Mutations in an antibody Fv modelled against an HTH dtxR-type domain

The starting design is an antibody Fv that sits against strands, loops and neighbouring helices of an HTH dtxR-type domain-containing protein from an Anaerolineae bacterium. All structures and binding effects described here are computed predictions, not measurements.

Target sequence: MLSLTENQLNTLKTIHEIQQEAEIDVVEDTQLAERIGIPTNAIQGTLEALAEGGYVQLEKVDALSGTRYMVSLTEIGQTAL

Starting design: VH: EVQLQQSGPELEKPGASVKISCKASGYTFTKAYMNWVKQSNGKSLEWIGNIHPEKEFTSYNQKFKGRATLTVDKSSSTAYMQLKSLTSEDSAVYYCARTWGPNTAFAYWGQGTTLTVSS VL: DIQMTQSPASLSASVGETVTITCRASKNIFNQLAWYQQKQGKSPQLLVYNANKLEEGVPSRFSGSGSGTQFSLKINSLQPEDFGSYYCQHNNIFNRTFGGGTKLEIK

Structure prediction before any mutation:
Amino acid sequence: MLSLTENQLNTLKTIHEIQQEAEIDVVEDTQLAERIGIPTNAIQGTLEALAEGGYVQLEKVDALSGTRYMVSLTEIGQTAL
Amino acid sequence: EVQLQQSGPELEKPGASVKISCKASGYTFTKAYMNWVKQSNGKSLEWIGNIHPEKEFTSYNQKFKGRATLTVDKSSSTAYMQLKSLTSEDSAVYYCARTWGPNTAFAYWGQGTTLTVSS
Amino acid sequence: DIQMTQSPASLSASVGETVTITCRASKNIFNQLAWYQQKQGKSPQLLVYNANKLEEGVPSRFSGSGSGTQFSLKINSLQPEDFGSYYCQHNNIFNRTFGGGTKLEIK
């Protein structure tokens, strides 16, 4: 099996940090991208790869500012940290 | 101890709306999603949607989107499910249910609320 | 959307028998599956989470197994209180899908 890339692992860690700090279950891709310091469209591909591996669950939502991904860390994702 | 207490049975006519409540106790209401489930004919279970009580972010089963509305009252630790434009197919038992974590199983269920829709 | 196909739809068995109920997911759901028991007139109750972990207070004669797309609930040495309905569920915060249920009756 492929191991997580540094970028994927950093993304998981950041999701976890936001969830803990804000005491929420769902993180928006824009919030995540801002925290990491990259454009939102750059994080969406990483999130899709993480979801394919079972590390996160995603929902695509249409908003006025464009497509948004809602993300939540799974138990598998938490264990990878 | 976690408890979810639902409002009593409802009898409605087609075309009406209904609002079912679910009062939570034994945990911090704002820290966990509240879910709603429909059970038809004492058999089929269908997830209606969920709501985050603090942020009020919602997700809906596509089948119920536009007809079901989930809300909360944080001051009373109560979740609500409103269903509009009722038909006889909405006659069912409705449950609220809470997870241990955001994408885990429903460890806690309300007692159910029977809705009967008849002319 | 993930579809959950549960079988059998109904099952008759005697006290003391061992039964197995299966659940198939249309796509890989890893271990994101729960099993519930519902006795007549009652709310569902969680039996198994994460495919194979028993909820606290559930008798050890219940066991869950499987991963990916194939899952099973096994009940060893059936007791009178085990008769009722059983449901599997895919656990996803954004969408939850139940199997069609299995009614377990006394033979």
């Amino acid at each position: 099996m492929l191991s997580l890339t540094e970028n994927q692992l950093n993304t998981l860690k950041t999701i976890h940090e936001i969830q803990q700090e804000a005491e929420i279950d769902v993180v928006e891709d824009t919030q995540l991208a801002e925290r990491i310091g990259i454009p939102t469209n750059a994080i969406q591909g990483t999130l899709e790869a993480l979801a394919e591996g079972g590390y996160v669950q995603l929902e695509k939502v249409d908003a006025l500012s464009g497509t948004r991904y809602m993300v939540s860390l799974t138990e598998i994702g938490q264990t990878a940290l | 101890e976690v408890q979810l207490q639902q409002s009593g049975p409802e009898l409605e006519k087609p075309g009406a709306s209904v609002k079912i409540s679910c009062k939570a106790s034994g945990y911090t209401f704002t820290k966990a999603y509240m879910n709603w489930v429909k059970q038809s004919n004492g058999k089929s279970l269908e997830w209606i949607g969920n709501i985050h009580p603090e942020k009020e972010f919602t997700s809906y089963n596509q089948k119920f989107k536009g007809r079901a509305t989930l809300t909360v009252d944080k001051s009373s630790s109560t979740a609500y499910m409103q269903l509009k434009s009722l038909t006889s197919e909405d006659s069912a038992v409705y449950y609220c249910a809470r997870t241990w974590g955001p994408n885990t199983a429903f460890a806690y269920w309300g007692q159910g609320t029977t809705l009967t829709v008849s002319s | 959307d993930i579809q959950m196909t549960q079988s059998p739809a109904s099952l008759s068995a005697s006290v003391g028998e061992t039964v197995t109920i299966t659940c198939r997911a249309s796509k890989n759901i890893f271990n994101q599956l729960a099993w519930y028991q519902q006795k007549q007139g009652k709310s569902p109750q969680l039996l198994v989470y994460n495919a194979n972990k028993l909820e606290e207070g559930v008798p050890s004669r219940f066991s869950g197994s499987g991963s990916g797309t194939q899952f099973s609930l096994k009940i060893n040495s059936l007791q009178p209180e085990d008769f009722g309905s059983y449901y599997c569920q895919h656990n996803n915060i954004f969408n939850r899908t139940f199997g069609g249920g299995t009614k377990l009756e006394i033979k």

Numbering is sequential along each chain rather than following an antibody scheme. Binder residues are marked VH or VL, and all other residues belong to the target.

In CDR-L3, VL Phe94 packs against Val26, Gln57, Leu58, Glu59, Met70 and Val71, while VL Ile93 rests on Asp25 and Ser72. Gln57 forms hydrogen bonds with VL Gln32 and, through backbone atoms, with VL Asn91 and VL Ile93; VL Asn92 packs against it. VL Phe30 covers Gly53, Gly54 and Ile76, and VL Asn50 meets Glu75. On the heavy side, VH Lys31 forms a salt bridge with Glu23, VH Tyr33 lies on Asp25 and Val26, VH Phe57 packs against Met70, and VH Ser59 hydrogen-bonds to Glu59. Each variant is built on the current lead, initially this design, and compared with it.

VL F30I, in CDR-L1, reduces predicted binding. The phenylalanine lies across Gly53, Gly54 and Ile76, whereas isoleucine only grazes the latter two, and VL Ile93 also loses its contact with Ser72. Glycines leave the backbone exposed, and a flat ring probably covers such a surface better than a short, branched side chain. The mutation is not kept.

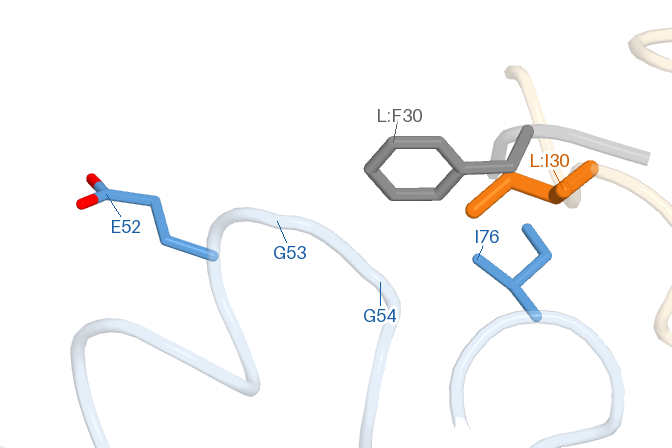
VL F30I beside target Gly53, Gly54 and Ile76, with the old side chain in gray, the new one in orange and target residues in blue. Here and below, any dashes link polar atoms that lie close in one sampled model; the text follows the consensus of the predictions, so the two can differ.

With VH S59K/VL I93Q, the modelled interaction gets much weaker. The variant has no reliable pose, so nothing can be said about what replaces the VH Ser59 hydrogen bond to Glu59 or the VL Ile93 packing on Asp25 and Ser72. Lysine might seem a natural partner for a glutamate, but it is far longer than serine, and glutamine puts a polar group where a hydrocarbon had packed. Either could be responsible, and both are discarded.

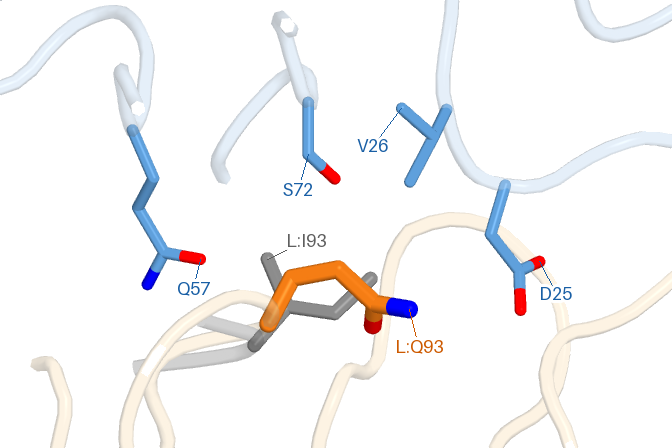
VL I93Q with target Asp25, Val26, Gln57 and Ser72.

VL F94V, in CDR-L3, sharply reduces predicted binding. The original ring reaches from Val26 to the strands carrying Gln57 to Glu59, Met70 and Val71; with valine, the complex can no longer be placed with confidence. Valine is hydrophobic too but much smaller, which suggests that this site needs to be filled by a large side chain. The current lead retains VL Phe94.

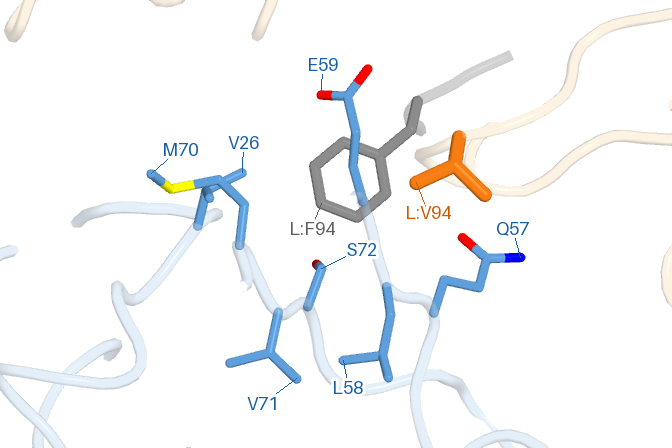
VL F94V, with the variant laid onto the earlier design's pose, near target Val26, Gln57, Leu58, Glu59, Met70 and Val71.

Predicted binding is also greatly reduced for VH Y33F/VL F94L. No dependable pose emerges. The VH mutation removes the hydroxyl from the ring lying on Asp25 and Val26, and the VL mutation replaces the broadly packed phenylalanine with a smaller aliphatic group. The valine result makes VL position 94 the likelier cause, although this pair does not separate the two. Neither is carried forward.

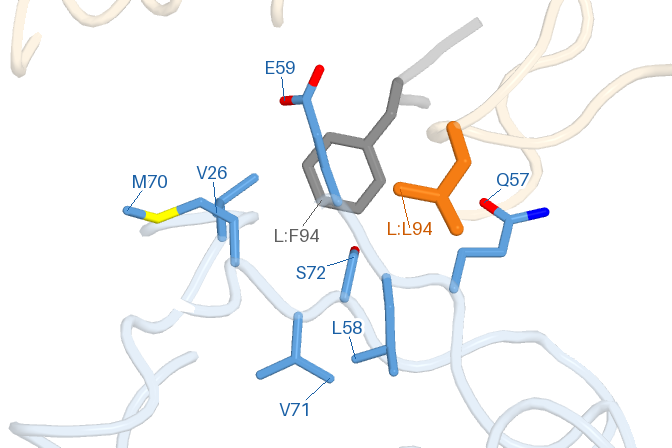
VL F94L, with the variant laid onto the earlier design's pose, among target Val26, Gln57, Leu58, Glu59, Met70 and Val71.

VL K53N/I93H makes the modelled interaction much weaker. At VL position 53, in CDR-L2, lysine and asparagine both just brush Glu75, though the positive charge near that acid is gone. VL His93 keeps the backbone hydrogen bond to Gln57 and the contact with Ser72, but packs on Val26 instead of Asp25. These modest shifts do not readily explain so large a loss. The pair is dropped, with the effect assignable to neither mutation alone.

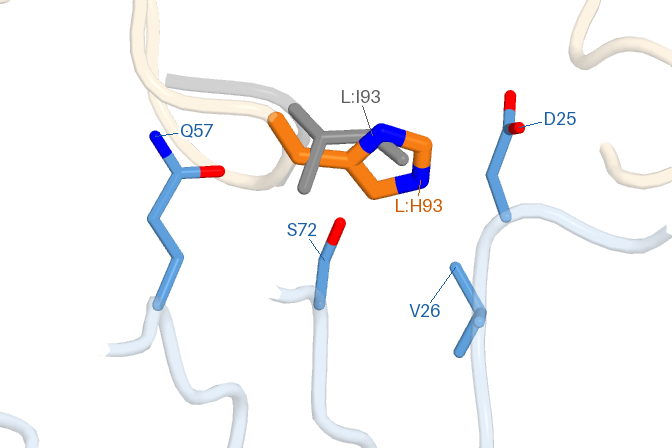
VL I93H next to target Asp25, Val26, Gln57 and Ser72.

VH P102M, in CDR-H3, leaves predicted binding essentially unchanged. The proline has no persistent contact with the target, while the longer methionine makes glancing contact with Leu73 and Gln78, and VL Ile93 gains packing on Gln57. These additions apparently bury too little surface to matter, and the proline stays.

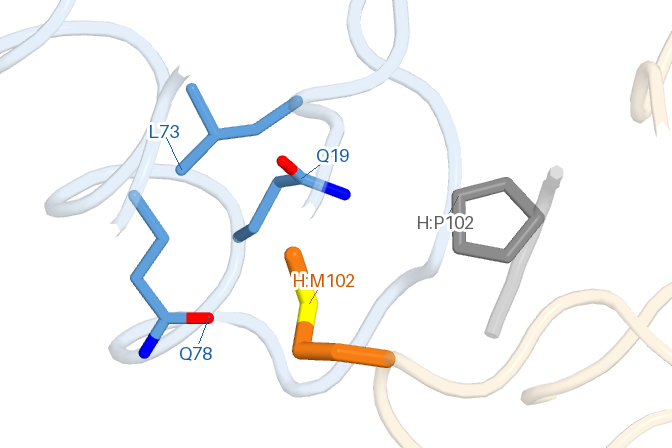
VH P102M, with the old binder laid onto the new pose, near target Leu73 and Gln78.

For VH F57M, in CDR-H2, the modelled interaction is about as strong as before. Methionine packs against Met70 just as phenylalanine does, so a flexible hydrophobic side chain seems able to stand in for the ring here. The current lead remains the starting design.

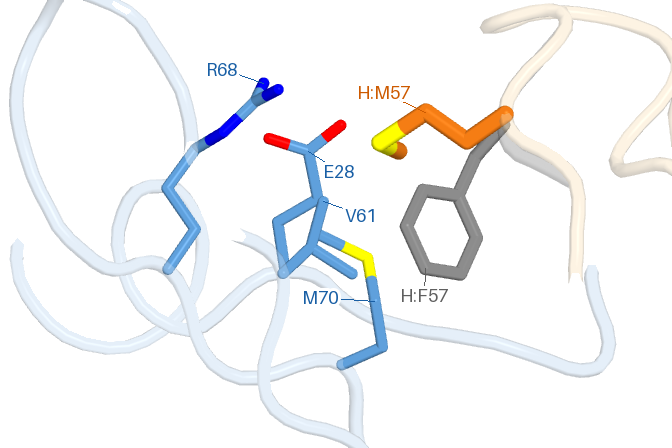
VH F57M, with the old binder laid onto the new pose, near target Val61 and Met70.

A large drop in predicted binding follows VL F30Q. Glutamine still packs on Gly54 and Ile76 but gives up Gly53, and Ser72 now contacts VL Phe94 in place of VL Ile93. A polar amide is probably a poor cover for this largely nonpolar patch. Both replacements at VL position 30 lose Gly53, consistent with a preference for the broad aromatic face, which is retained.

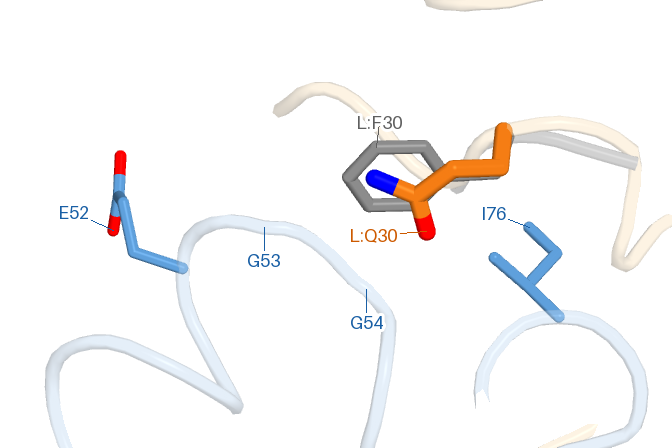
VL F30Q beside target Gly53, Gly54 and Ile76.

VH Y33A, in CDR-H1, improves predicted binding. The tyrosine's packing on Asp25 and Val26 gives way to a backbone hydrogen bond between VH Ala33 and Asp25. VH His52 now packs on Val26, and VL Ile93 on Gln57. The bulky ring may have been holding this target loop away from the binder's backbone, so that removing it allows a closer fit. This variant becomes the current lead.

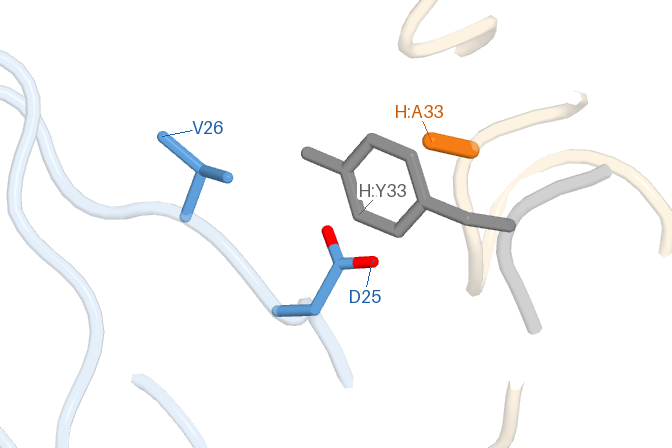
VH Y33A with target Asp25 and Val26.

The modelled interaction gets stronger with VH K55I, in CDR-H2. The lysine's salt bridge to Glu28 is lost, and isoleucine makes only light contact with Val26 and Met70. An exposed salt bridge often contributes little because water competes for both charges, and a nonpolar group may suit the edge of this hydrophobic patch better. The contacts alone are too slight to establish that explanation. The mutation joins VH Y33A in the current lead.

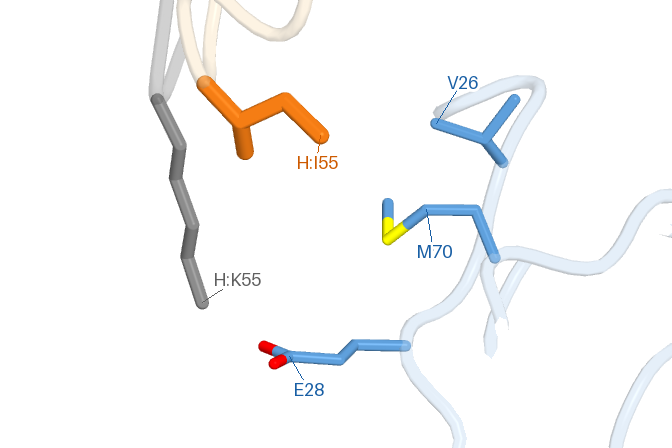
VH K55I near target Val26, Glu28 and Met70.

VH T104S, in CDR-H3, has no appreciable effect on predicted binding. Neither threonine nor serine makes lasting contact with the target, so the loss of a methyl group presumably goes unfelt at the interface. The threonine is kept.

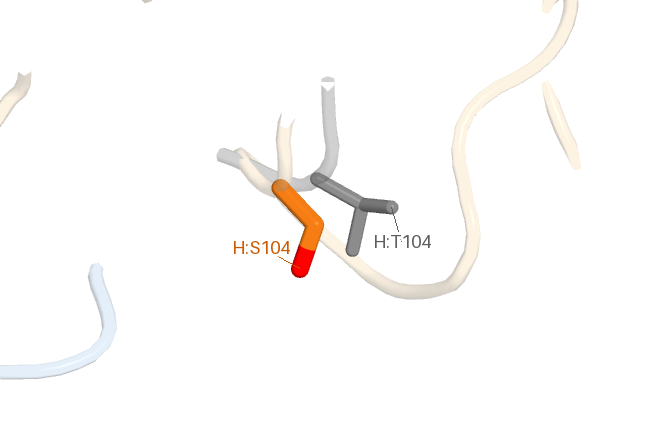
VH T104S, with no target residue close enough to be drawn.

Predicted binding is reduced by VH F57M/N103K. In the current lead, VH Phe57 packs on Val61 as well as Met70, and methionine keeps only Met70. In CDR-H3, VH Asn103 packs on Thr74, whereas lysine finds no stable partner. The earlier neutral result for VH F57M casts suspicion on the lysine, but it came from a design in which the ring did not yet pack on Val61. Both losses may therefore count, and neither mutation is adopted.

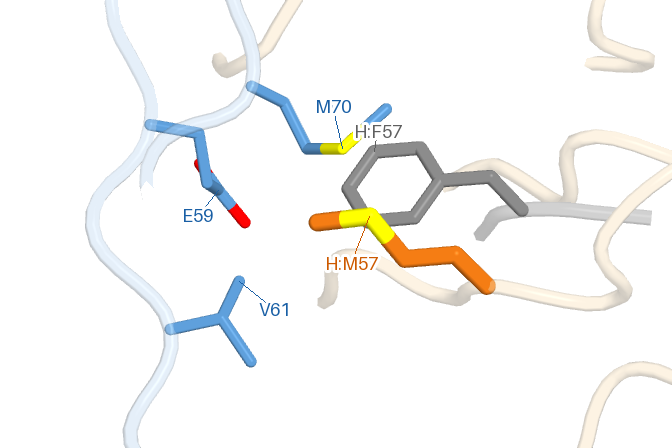
VH F57M with target Glu59, Val61 and Met70.

With VH H52F, in CDR-H2, predicted binding stays about the same. Histidine hydrogen-bonds to Asp25 and packs on Val26, while phenylalanine packs on both and cannot form that bond. The added packing plausibly offsets the lost polar contact. The histidine remains in the current lead.

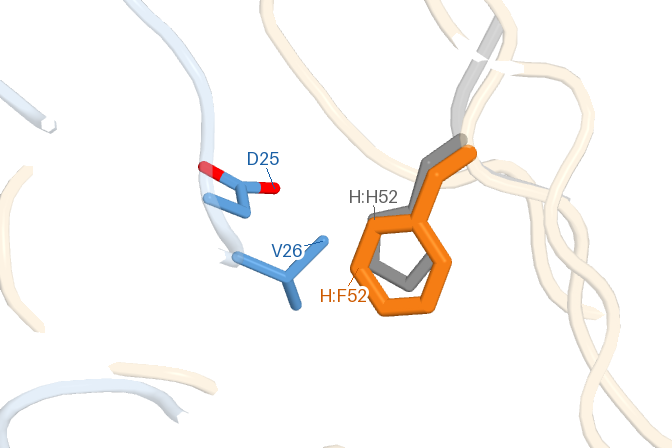
VH H52F against target Asp25 and Val26.

VH G101R/VL R96M strengthens the modelled interaction. Neither position, in CDR-H3 and CDR-L3 respectively, contacts the target consistently before or after, and VL Ile93 actually loses its packing on Gln57 and Ser72. The contacts thus do not explain the gain. The pair moves a positive charge from one loop to the other and might alter loop shape or the fit between VH and VL. Both mutations enter the current lead, with no way to divide the credit.

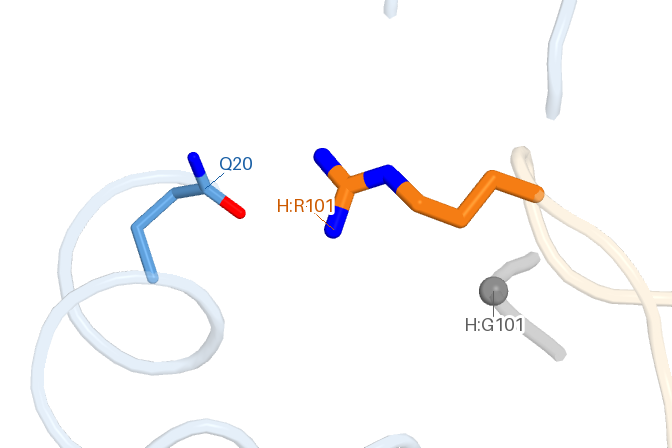
VH G101R with target Gln20.

VH S59Y/VL N91L weakens the modelled interaction. VH Ser59 no longer has a regular target contact in the current lead, and tyrosine adds packing on Glu59. VL Leu91 preserves the backbone hydrogen bond to Gln57. Elsewhere, however, VH His52 loses its packing on Val26, VH Phe57 on Val61, and VL Asn50 on Glu75. One or both of the new side chains may shift the Fv enough to cost more than the added contact returns, and the pair is set aside.

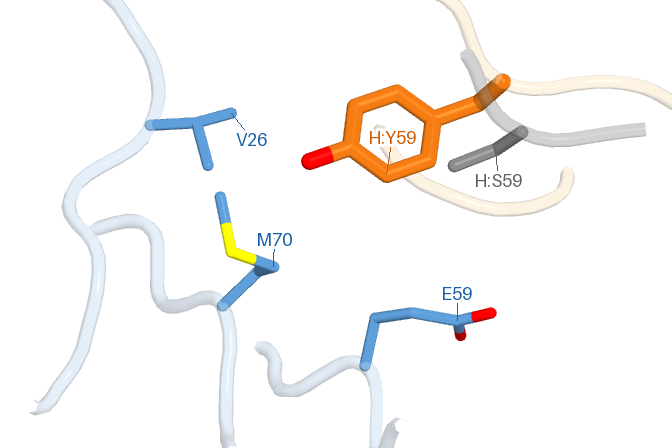
VH S59Y near target Val26, Glu59 and Met70.

The best design overall carries VH Y33A/K55I/G101R and VL R96M. Its predicted binding is greatly improved over the start, and its interface is modelled with confidence.

Final design: VH: EVQLQQSGPELEKPGASVKISCKASGYTFTKAAMNWVKQSNGKSLEWIGNIHPEIEFTSYNQKFKGRATLTVDKSSSTAYMQLKSLTSEDSAVYYCARTWRPNTAFAYWGQGTTLTVSS VL: DIQMTQSPASLSASVGETVTITCRASKNIFNQLAWYQQKQGKSPQLLVYNANKLEEGVPSRFSGSGSGTQFSLKINSLQPEDFGSYYCQHNNIFNMTFGGGTKLEIK

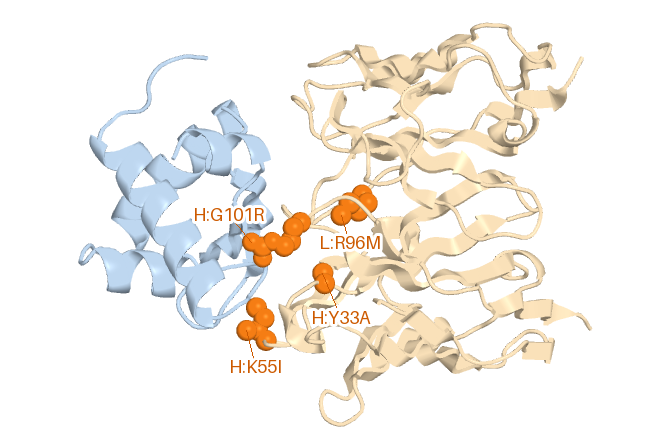
The whole final complex, with the target in pale blue, the binder in pale orange and the side chains that differ from the start as orange spheres.

Against this target, the predictions favor large aromatic side chains at VL position 94, between Val26 and the strands, and at VL position 30, over Gly53, Gly54 and Ile76. Smaller aliphatic replacements are best avoided at both, as is glutamine at VL position 30. Gln57 remains the hub for hydrogen bonds from VL Gln32, VL Asn91 and VL Ile93, while VL Asn31 hydrogen-bonds to Glu75. Isoleucine is the safer choice at VL position 93, although its polar replacements were examined only alongside other mutations.

In VH, the predictions favor a small residue at position 33, permitting a backbone hydrogen bond to Asp25, and a ring at position 52 to cover Val26. They favor isoleucine over lysine at VH position 55, even at the cost of a salt bridge, and a hydrophobic residue at VH position 57, where phenylalanine reaches both Val61 and Met70. VH Arg101 and VL Met96 are best kept together. The variants with a larger side chain at VH position 59 or lysine at VH position 103 all have reduced predicted binding, so these choices call for caution even though none was examined alone.